User: The target is the toxin YoeB: MTRKLVWTEQAWSDYLYWQGQDKKTLKRINKLIEAVLRSPFEGIGKPEPLKENLSGFWSRRIDDTHRLIYAVEDQYLTIIACRYHY

The starting nanobody is: QVQLQESGGGLVQPGGSLRLSCAASGFHFSWFDMYWVRQAPEKGLEWVSTIRFVLGTTYYKDSVKGRFTVSRDNAKNTLYLQMNSLKPEDAAQYYCAKGKAGQRRGLKSLENIDYRGQGTQVTVSS

A model of the two together, with the target as the first chain:
């Protein structure tokens, strides 16, 4: 069964920023999220686990500056942030 | 560096109330599950309550359900524990703790905790 998609308030705010500023980046984020839901740990955007104080989160590249940060749980996939580099 | 600073402890009579606060800094507070744990004399560290970063879902040790309420204010980077109807067995050093991120089990245990504060003392006496 596919994990349920969940958004933090930060992630939703980031998403709305892109909707108002850059439709190409928004489309990229949408494709990354589709890919994460299908295969959380492999695929487009060079998925990698984060380290140290962010250990347990994963990252995919939106572009050189921005990352999609997400958490993978048994029943949930949570979008933590989709703006800036962490 | 992660810093967690608890406050609000003190001496109360049985049946009384206290509100604990925990000021957090040095990490993205709103991204992490947060915990209250406690340690009484002659006992090990004991899980009390968890509040998830996702949806604010709360979990409580059975013996405190209905008496304690955990909450968080992400804008102020602060975790709270409202403790009502306090009993002598609730007396302990109370610690605020930060969970690890990612997929995990044991939201009702100590297993996912990576940092905790110095604690604040709660004493319940007649």
């Amino acid at each position: 069964m596919t994990r349920k998609l969940v958004w933090t308030e930060q992630a939703w705010s980031d998403y709305l920023y892109w909707q108002g500023q850059d439709k190409k980046t928004l489309k990229r984020i949408n494709k990354l999220i589709e890919a994460v839901l299908r295969s959380p740990f492999e695929g487009i955007g060079k998925p990698e686990p984060l380290k140290e104080n962010l250990s347990g989160f994963w990252s995919r590249r939106i572009d050189d500056t921005h990352r999609l940060i997400y958490a993978v749980e048994d029943q949930y996939l949570t979008i933590i942030a989709c703006r800036y580099h962490y | 560096q992660v810093q967690l600073q608890e406050s609000g402890g003190g001496l109360v009579q049985p049946g009384g109330s206290l509100r604990l606060s925990c000021a957090a800094s040095g990490f993205h507070f709103s991204w992490f599950d947060m915990y209250w744990v406690r340690q009484a004399p002659e006992k090990g560290l004991e899980w009390v309550s968890t509040i998830r970063f996702v949806l604010g879902t709360t979990y409580y040790k059975d013996s405190v359900k209905g008496r304690f309420t955990v909450s968080r204010d992400n804008a102020k980077n602060t975790l709270y524990l409202q403790m009502n109807s306090l009993k002598p067995e609730d007396a302990a050093q109370y610690y605020c703790a930060k969970g690890k991120a990612g997929q995990r089990r044991g939201l009702k245990s100590l297993e996912n905790i990576d940092y905790r504060g110095q604690g604040t003392q709660v004493t319940v006496s007649s």

Model: Every structure and every effect on binding here is a computational prediction, not a measurement.

User: Should the binder mutation Arg105His go into the affinity-maturation round?

Model: It is optional; predicted binding seems unaffected. Neither arginine nor histidine at this CDR3 position keeps a lasting contact with YoeB, which probably explains why a shorter, mostly neutral side chain matters so little. The starting design remains the parent, the best design so far, on which the next step builds.

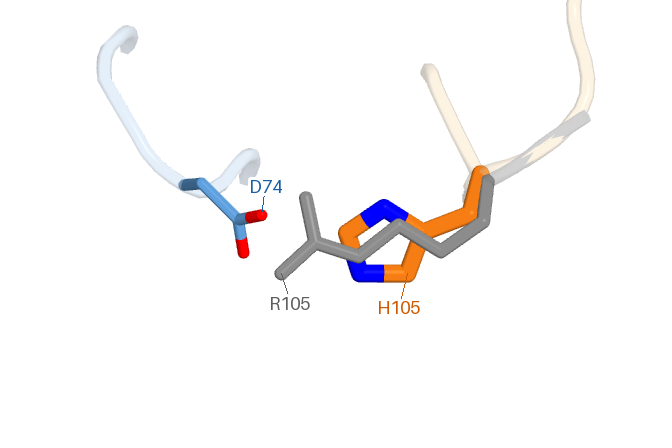
Binder mutation Arg105His near target Asp74, with the old side chain gray, the new one orange and the target blue. Each close-up shows one of several predicted models, with close polar atoms joined by dashes; the description keeps to bonds found in a majority of the models.

User: What does Arg52Lys/Arg104Tyr do to the strength of the complex?

Model: It is predicted to weaken it. In CDR2, Arg52 forms a salt bridge with target Glu73, which lysine only grazes. In CDR3, Arg104 brushes the same glutamate, while tyrosine finds no regular partner. Lysine keeps the charge but may lack the reach and geometry for the bridge, though either mutation could be responsible.

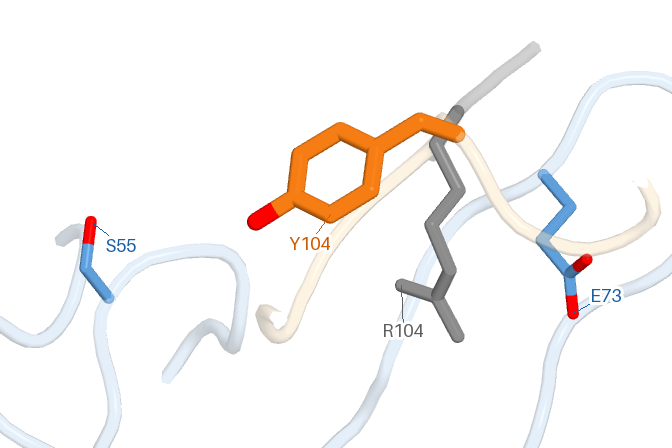
Binder mutation Arg104Tyr with target Ser55 and Glu73.

User: Quick check on Ala101Pro/Gln103Tyr: gain, loss, or wash?

Model: A predicted loss. In CDR3, Ala101 rests against target Phe57, and proline extends that contact to target Ser55 and Gly56. Nearby, tyrosine gives up binder Gln103's faint contact with target Glu73. Proline's rigid backbone or tyrosine's bulk may suit the loop poorly, but the contacts give no clear reason.

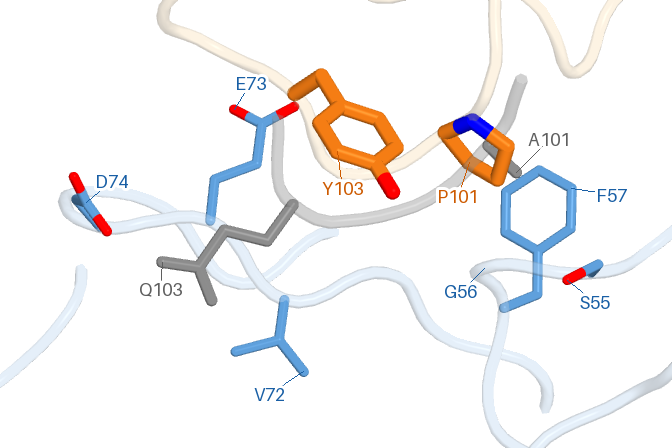
Binder mutations Ala101Pro/Gln103Tyr with target Ser55, Gly56, Phe57 and Glu73.

User: Evaluate Ala101Leu/Arg104His: better binder, worse binder, or equivalent?

Model: A worse binder, by prediction. The parent has Ala101 against target Phe57 and Arg104 at the edge of target Glu73, but the variant cannot be placed reliably, so its contacts are unknown. Leucine may be too large for the space that alanine's methyl group occupies.

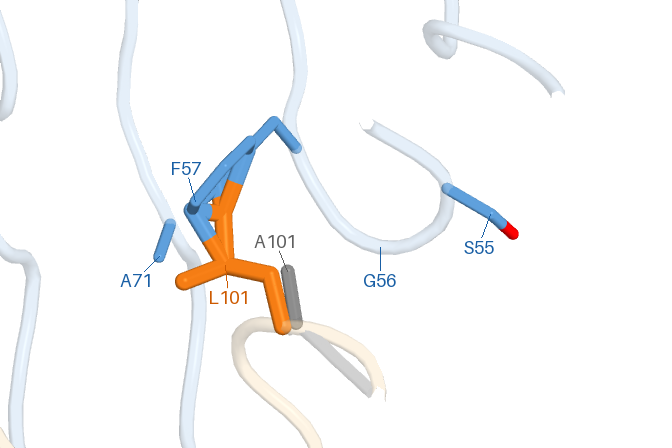
Binder mutation Ala101Leu with target Ser55, Gly56, Phe57 and Ala71.

User: Compared with the parent, does Phe32Ser/Arg105Tyr improve binding?

Model: No, predicted binding declines sharply, and no dependable arrangement of the complex emerges. In the parent, Phe32 of CDR1 lies against target Phe57, while binder Arg105 has no stable partner. A small, polar serine cannot reproduce that aromatic pairing, making it the likelier cause, although this step does not isolate it.

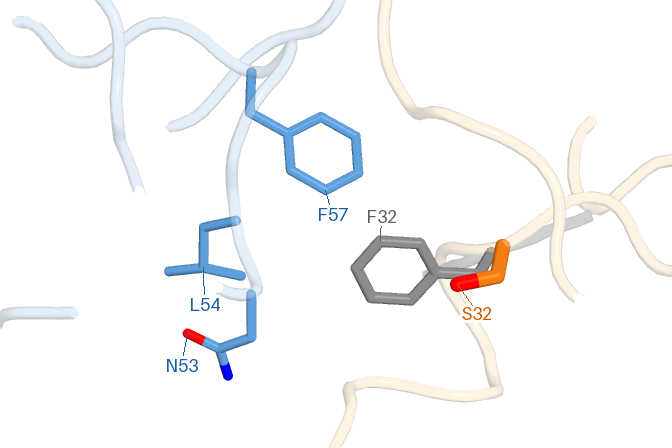
Binder mutation Phe32Ser with target Asn53, Leu54 and Phe57.

User: Should His28Tyr/Arg104Met go into the maturation round?

Model: Yes; it seems to boost predicted binding greatly. In CDR1, His28 meets only target Tyr86, whereas tyrosine also reaches target Leu54. Methionine drops binder Arg104's marginal contact with target Glu73 and makes no steady replacement. The larger ring plausibly covers this hydrophobic patch better, but the credit belongs to the pair, and both mutations enter the new parent.

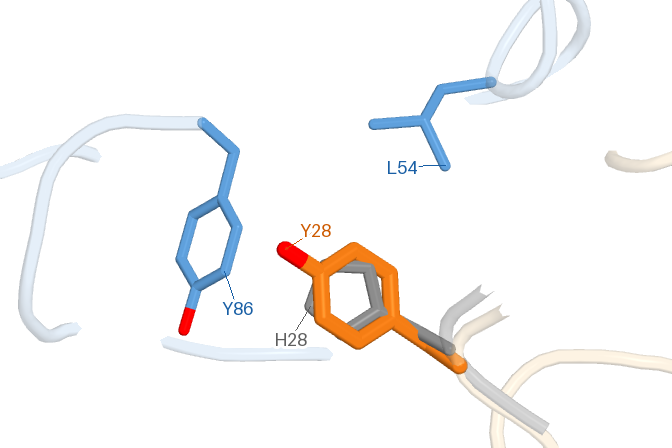
Binder mutation His28Tyr with target Leu54 and Tyr86.

User: What does Val54Leu do to the strength of the complex?

Model: It weakens it greatly in the prediction. The parent's Val54, in CDR2, sits against target Val6 and Tyr76. Leucine keeps only Val6, and the neighboring binder Leu55 also loses Tyr76.

New contacts elsewhere do not compensate: binder Trp31 meets target Ala81, binder Phe32 meets target Leu54, and binder Ala101 forms a backbone-to-backbone hydrogen bond with target Ser55. This lone mutation suggests a close fit, where a slightly longer side chain shifts CDR2 off the target's tyrosine.

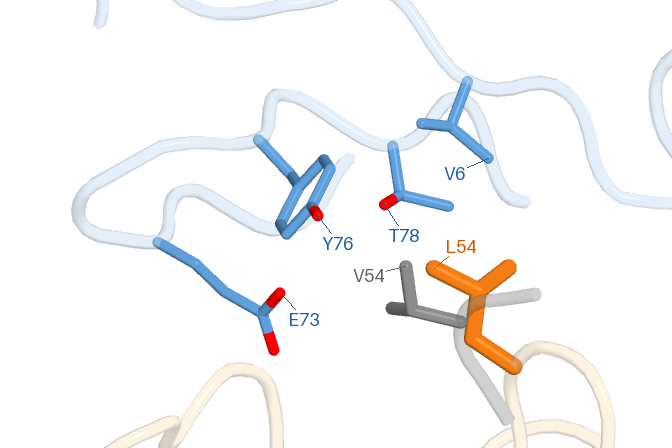
Binder mutation Val54Leu with target Val6, Glu73, Tyr76 and Thr78.

User: Is Phe32Asn/Leu55Val a gain, a loss, or a wash?

Model: A large predicted loss. In the parent, Phe32 contacts target Phe57, and Leu55 contacts target Val6 and Tyr76. The variant's placement is too uncertain to read contacts from. Polar asparagine and shorter valine may strip hydrophobic contact from CDR1 and CDR2 at once.

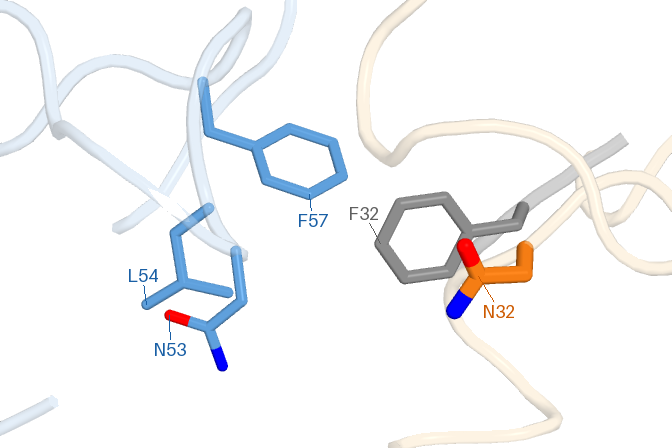
Binder mutation Phe32Asn with target Asn53, Leu54 and Phe57.

User: Evaluate Phe32Glu/Ala101Trp: better, worse, or equivalent?

Model: It is expected to be a far worse binder. The parent's Phe32 and Ala101 both lean on target Phe57, with the alanine also meeting target Gly56; the variant has no trustworthy binding position. A charge beside that ring and a bulky tryptophan in alanine's place could each disrupt the patch.

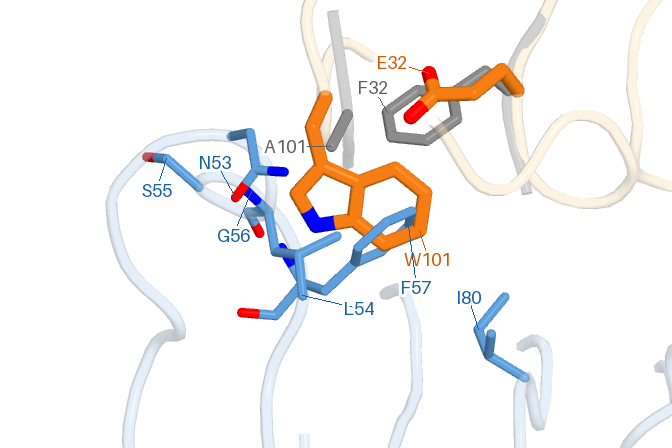
Binder mutations Phe32Glu/Ala101Trp, overlaid on the parent's pose, with target Leu54, Gly56, Phe57 and Ile80.

User: Does Leu55Ile/Gly102Ser bind better than the parent?

Model: No, modelled binding declines. Isoleucine loses binder Leu55's contacts with target Val6 and Tyr76, and binder Val54 slips off Tyr76 too. In CDR3, Gly102 skims target Gly56, Phe57 and Glu73, while serine skims only Glu73. Since isoleucine is as large as leucine, the lost contacts suggest that branching matters as well as hydrophobicity, although serine may contribute.

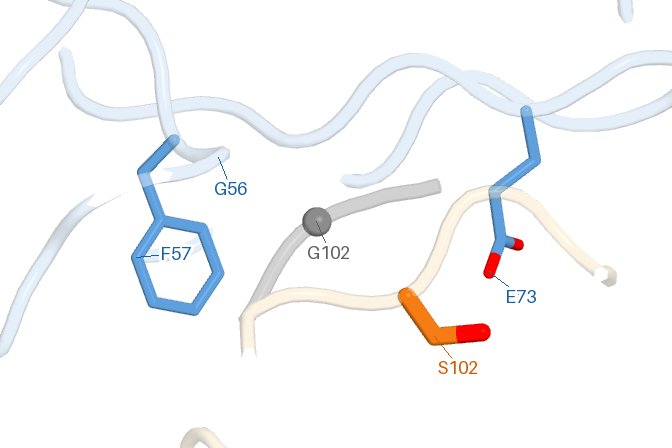
Binder mutation Gly102Ser with target Gly56, Phe57 and Glu73.

User: Does Leu55Gly/Ala101Pro belong in the maturation round?

Model: No; it seems to undermine predicted binding. Glycine has no side chain to replace binder Leu55 against target Val6 and Tyr76, and binder Val54 again loses Tyr76. Proline adds target Ser55 to alanine's contacts with Gly56 and Phe57, but that apparently cannot offset the emptied CDR2 site, and its rigidity may carry its own cost.

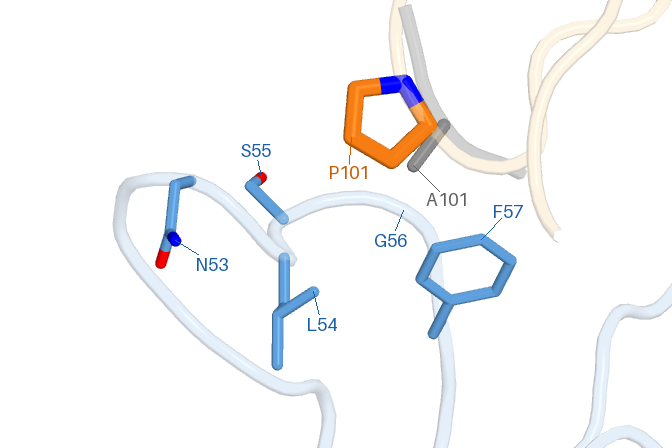
Binder mutation Ala101Pro with target Ser55, Gly56 and Phe57.

User: How does Tyr28His/Ala101Val affect the strength of the complex?

Model: It is computed to weaken it. Returning binder position 28 to histidine keeps target Tyr86 but gives up target Leu54. Valine retains alanine's contacts with target Gly56 and Phe57, and binder Met104 picks up target Tyr76. This supports the idea that the reach of Tyr28 matters, though valine's extra bulk could also hurt.

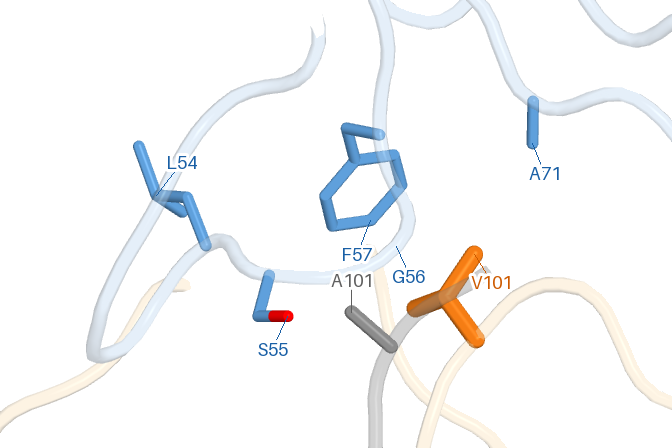
Binder mutation Ala101Val with target Gly56, Phe57 and Ala71.

User: Quick check on Thr57Glu/Gly102Asp: gain, loss, or wash?

Model: A predicted gain. In CDR2, Thr57 has no consistent partner, whereas glutamate lies along target Tyr76 and hydrogen-bonds to it. Of binder Gly102's light contacts with target Gly56, Phe57 and Glu73, aspartate keeps only Gly56. Glutamate's length and its ability to accept a hydrogen bond offer the clearest explanation, but its effect is not isolated. Both mutations carry forward into the parent.

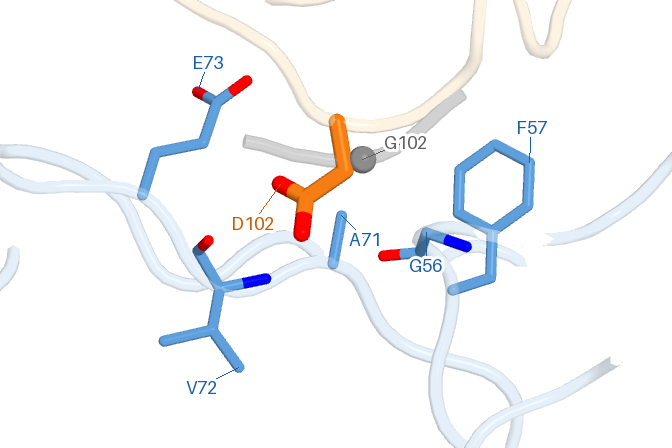
Binder mutation Gly102Asp with target Gly56, Phe57 and Glu73.

User: Is Trp31Thr/Phe53Arg a better binder, a worse one, or equivalent?

Model: Far worse, according to the prediction. In the parent, Trp31 of CDR1 hydrogen-bonds to target Gln10 and nestles among target Gln10, Leu54, Phe57, Ile69, Ile80 and Tyr86. Phe53 of CDR2 covers target Thr78 and Ile80. The variant yields no credible docking, probably because a small threonine and a charged arginine are poor substitutes for rings on this largely nonpolar surface.

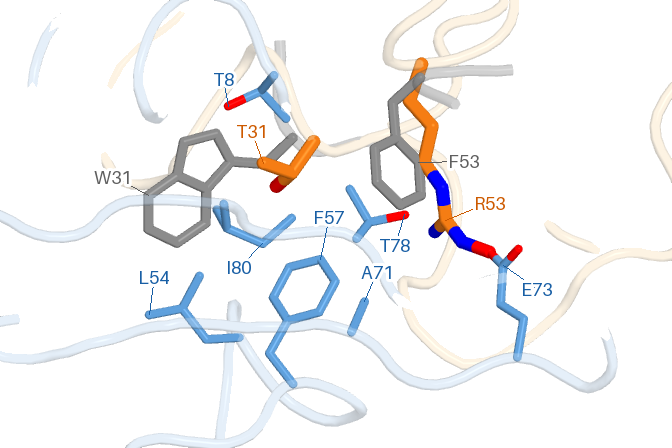
Binder mutations Trp31Thr/Phe53Arg with target Leu54, Phe57, Thr78 and Ile80.

User: Relative to the parent, does Tyr28Gln/Val54Arg improve binding?

Model: No, predicted binding falls steeply. Binder Tyr28 engages target Leu54 and Tyr86, but glutamine only grazes Tyr86. Arginine keeps valine's contacts with target Val6 and Tyr76, adding Thr78 and a salt bridge to Glu73, and binder Phe53 gains target Thr8. However, target Tyr76 loses its contact with binder Leu55 and its hydrogen bond with binder Glu57. The missing ring and disturbed neighbors appear to outweigh the new salt bridge.

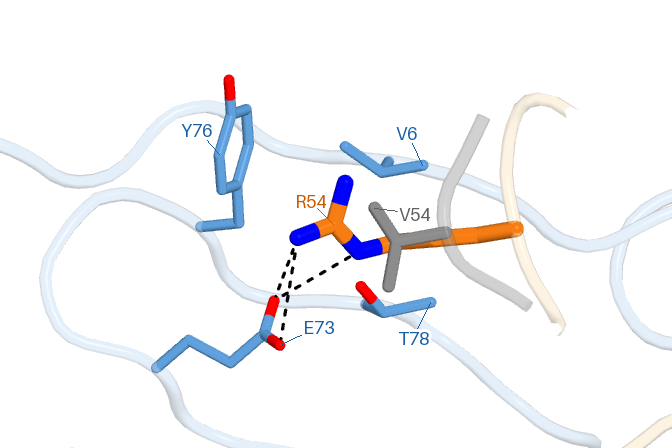
Binder mutation Val54Arg with target Val6, Glu73, Tyr76 and Thr78.

User: Should Met104Gly go into the maturation round?

Model: Yes; it seems to improve predicted binding, and it joins the parent. Binder Met104 by now lies against target Glu73, which glycine only brushes. Reduced contact does not itself explain the gain. Perhaps methionine is a poor neighbor for a carboxylate, or glycine lets CDR3 settle more comfortably.

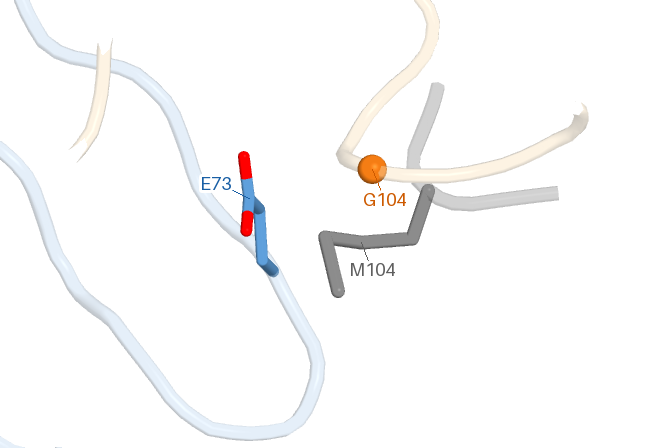
Binder mutation Met104Gly with target Glu73.

User: What does Tyr28Ile/Gln103Tyr do to the strength of the complex?

Model: It is predicted to weaken it severely. Isoleucine keeps target Tyr86 but lacks binder Tyr28's contact with target Leu54. The parent's Gln103 hydrogen-bonds to the backbone of target Gly56, and tyrosine trades that bond for contact with target Ala71 and Glu73. Binder Trp31 also settles against target Gln10. The added contacts seem a poor exchange, though the blame cannot be divided between the mutations.

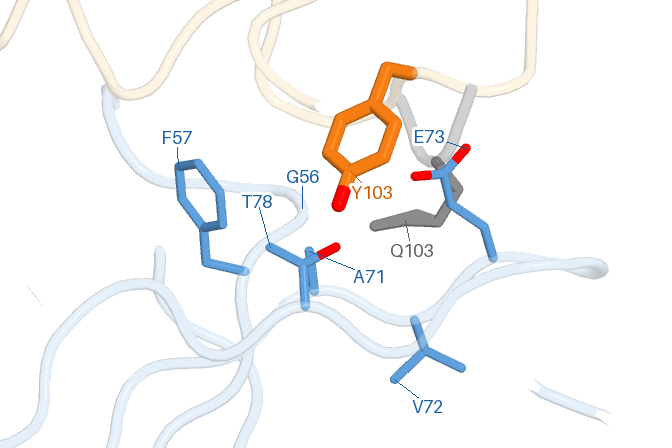
Binder mutation Gln103Tyr with target Gly56, Ala71 and Glu73.

User: And Tyr28Asp/Val54Ile: gain, loss, or wash?

Model: A computed loss. Aspartate holds neither target Leu54 nor Tyr86, while isoleucine keeps target Val6 but loses Tyr76. Binder Glu57 also stops lying along that tyrosine. Binder Trp31, Phe53 and Gln103 gain contact with target Gln10, Thr8 and Ala71, respectively, without rescuing the design. A short, charged side chain probably suits the first patch poorly, and isoleucine may crowd the second.

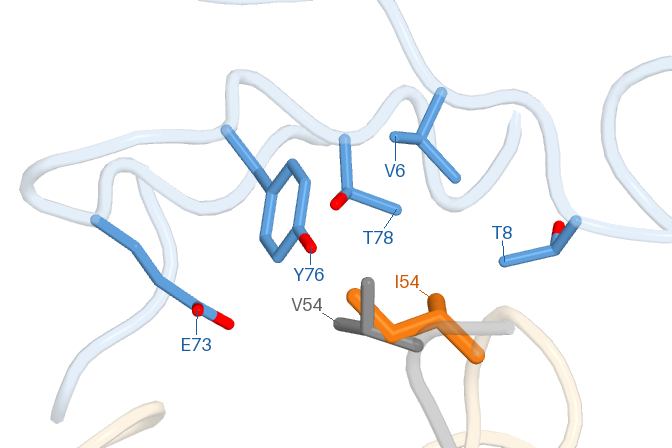
Binder mutation Val54Ile with target Val6, Thr8, Tyr76 and Thr78.

User: Which design comes out best overall?

Model: The one carrying His28Tyr/Thr57Glu/Gly102Asp/Arg104Gly, with position 104 changed by way of methionine. It is predicted to bind far better than the start, and its interface is modelled with confidence.

Its sequence is: QVQLQESGGGLVQPGGSLRLSCAASGFYFSWFDMYWVRQAPEKGLEWVSTIRFVLGETYYKDSVKGRFTVSRDNAKNTLYLQMNSLKPEDAAQYYCAKGKADQGRGLKSLENIDYRGQGTQVTVSS

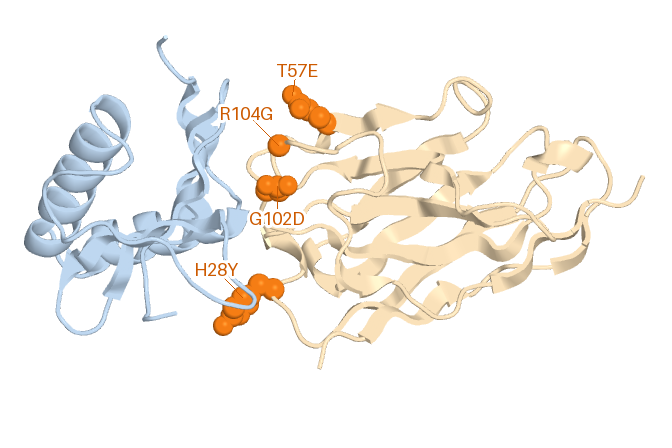
The whole final complex, with YoeB pale blue, the nanobody pale orange and the side chains that differ from the start as orange spheres.

User: What does this target want from a binder?

Model: The predictions favor an aromatic core. Binder Tyr28 spans target Leu54 and Tyr86, binder Trp31 fills the hydrophobic center and hydrogen-bonds to target Gln10, binder Phe32 meets target Phe57, and binder Phe53 covers target Thr78 and Ile80.

In CDR2, they favor the particular shapes of Val54 and Leu55 against target Val6 and Tyr76, with Glu57 hydrogen-bonding to that tyrosine and Arg52 pairing with target Glu73. In CDR3, they favor a small Ala101 beside target Gly56 and Phe57, Gln103 bonding to the target backbone, and glycine at 104. Binder Asp102 comes along with Glu57, and its own value is unclear.

They disfavor replacing the binder's aromatics with small or charged residues, enlarging positions 54 or 101, and shortening or rebranching Leu55. Most of that evidence comes from paired mutations, so individual roles remain inferences. A new contact, even a salt bridge, is not expected to guarantee tighter binding when established ones are lost.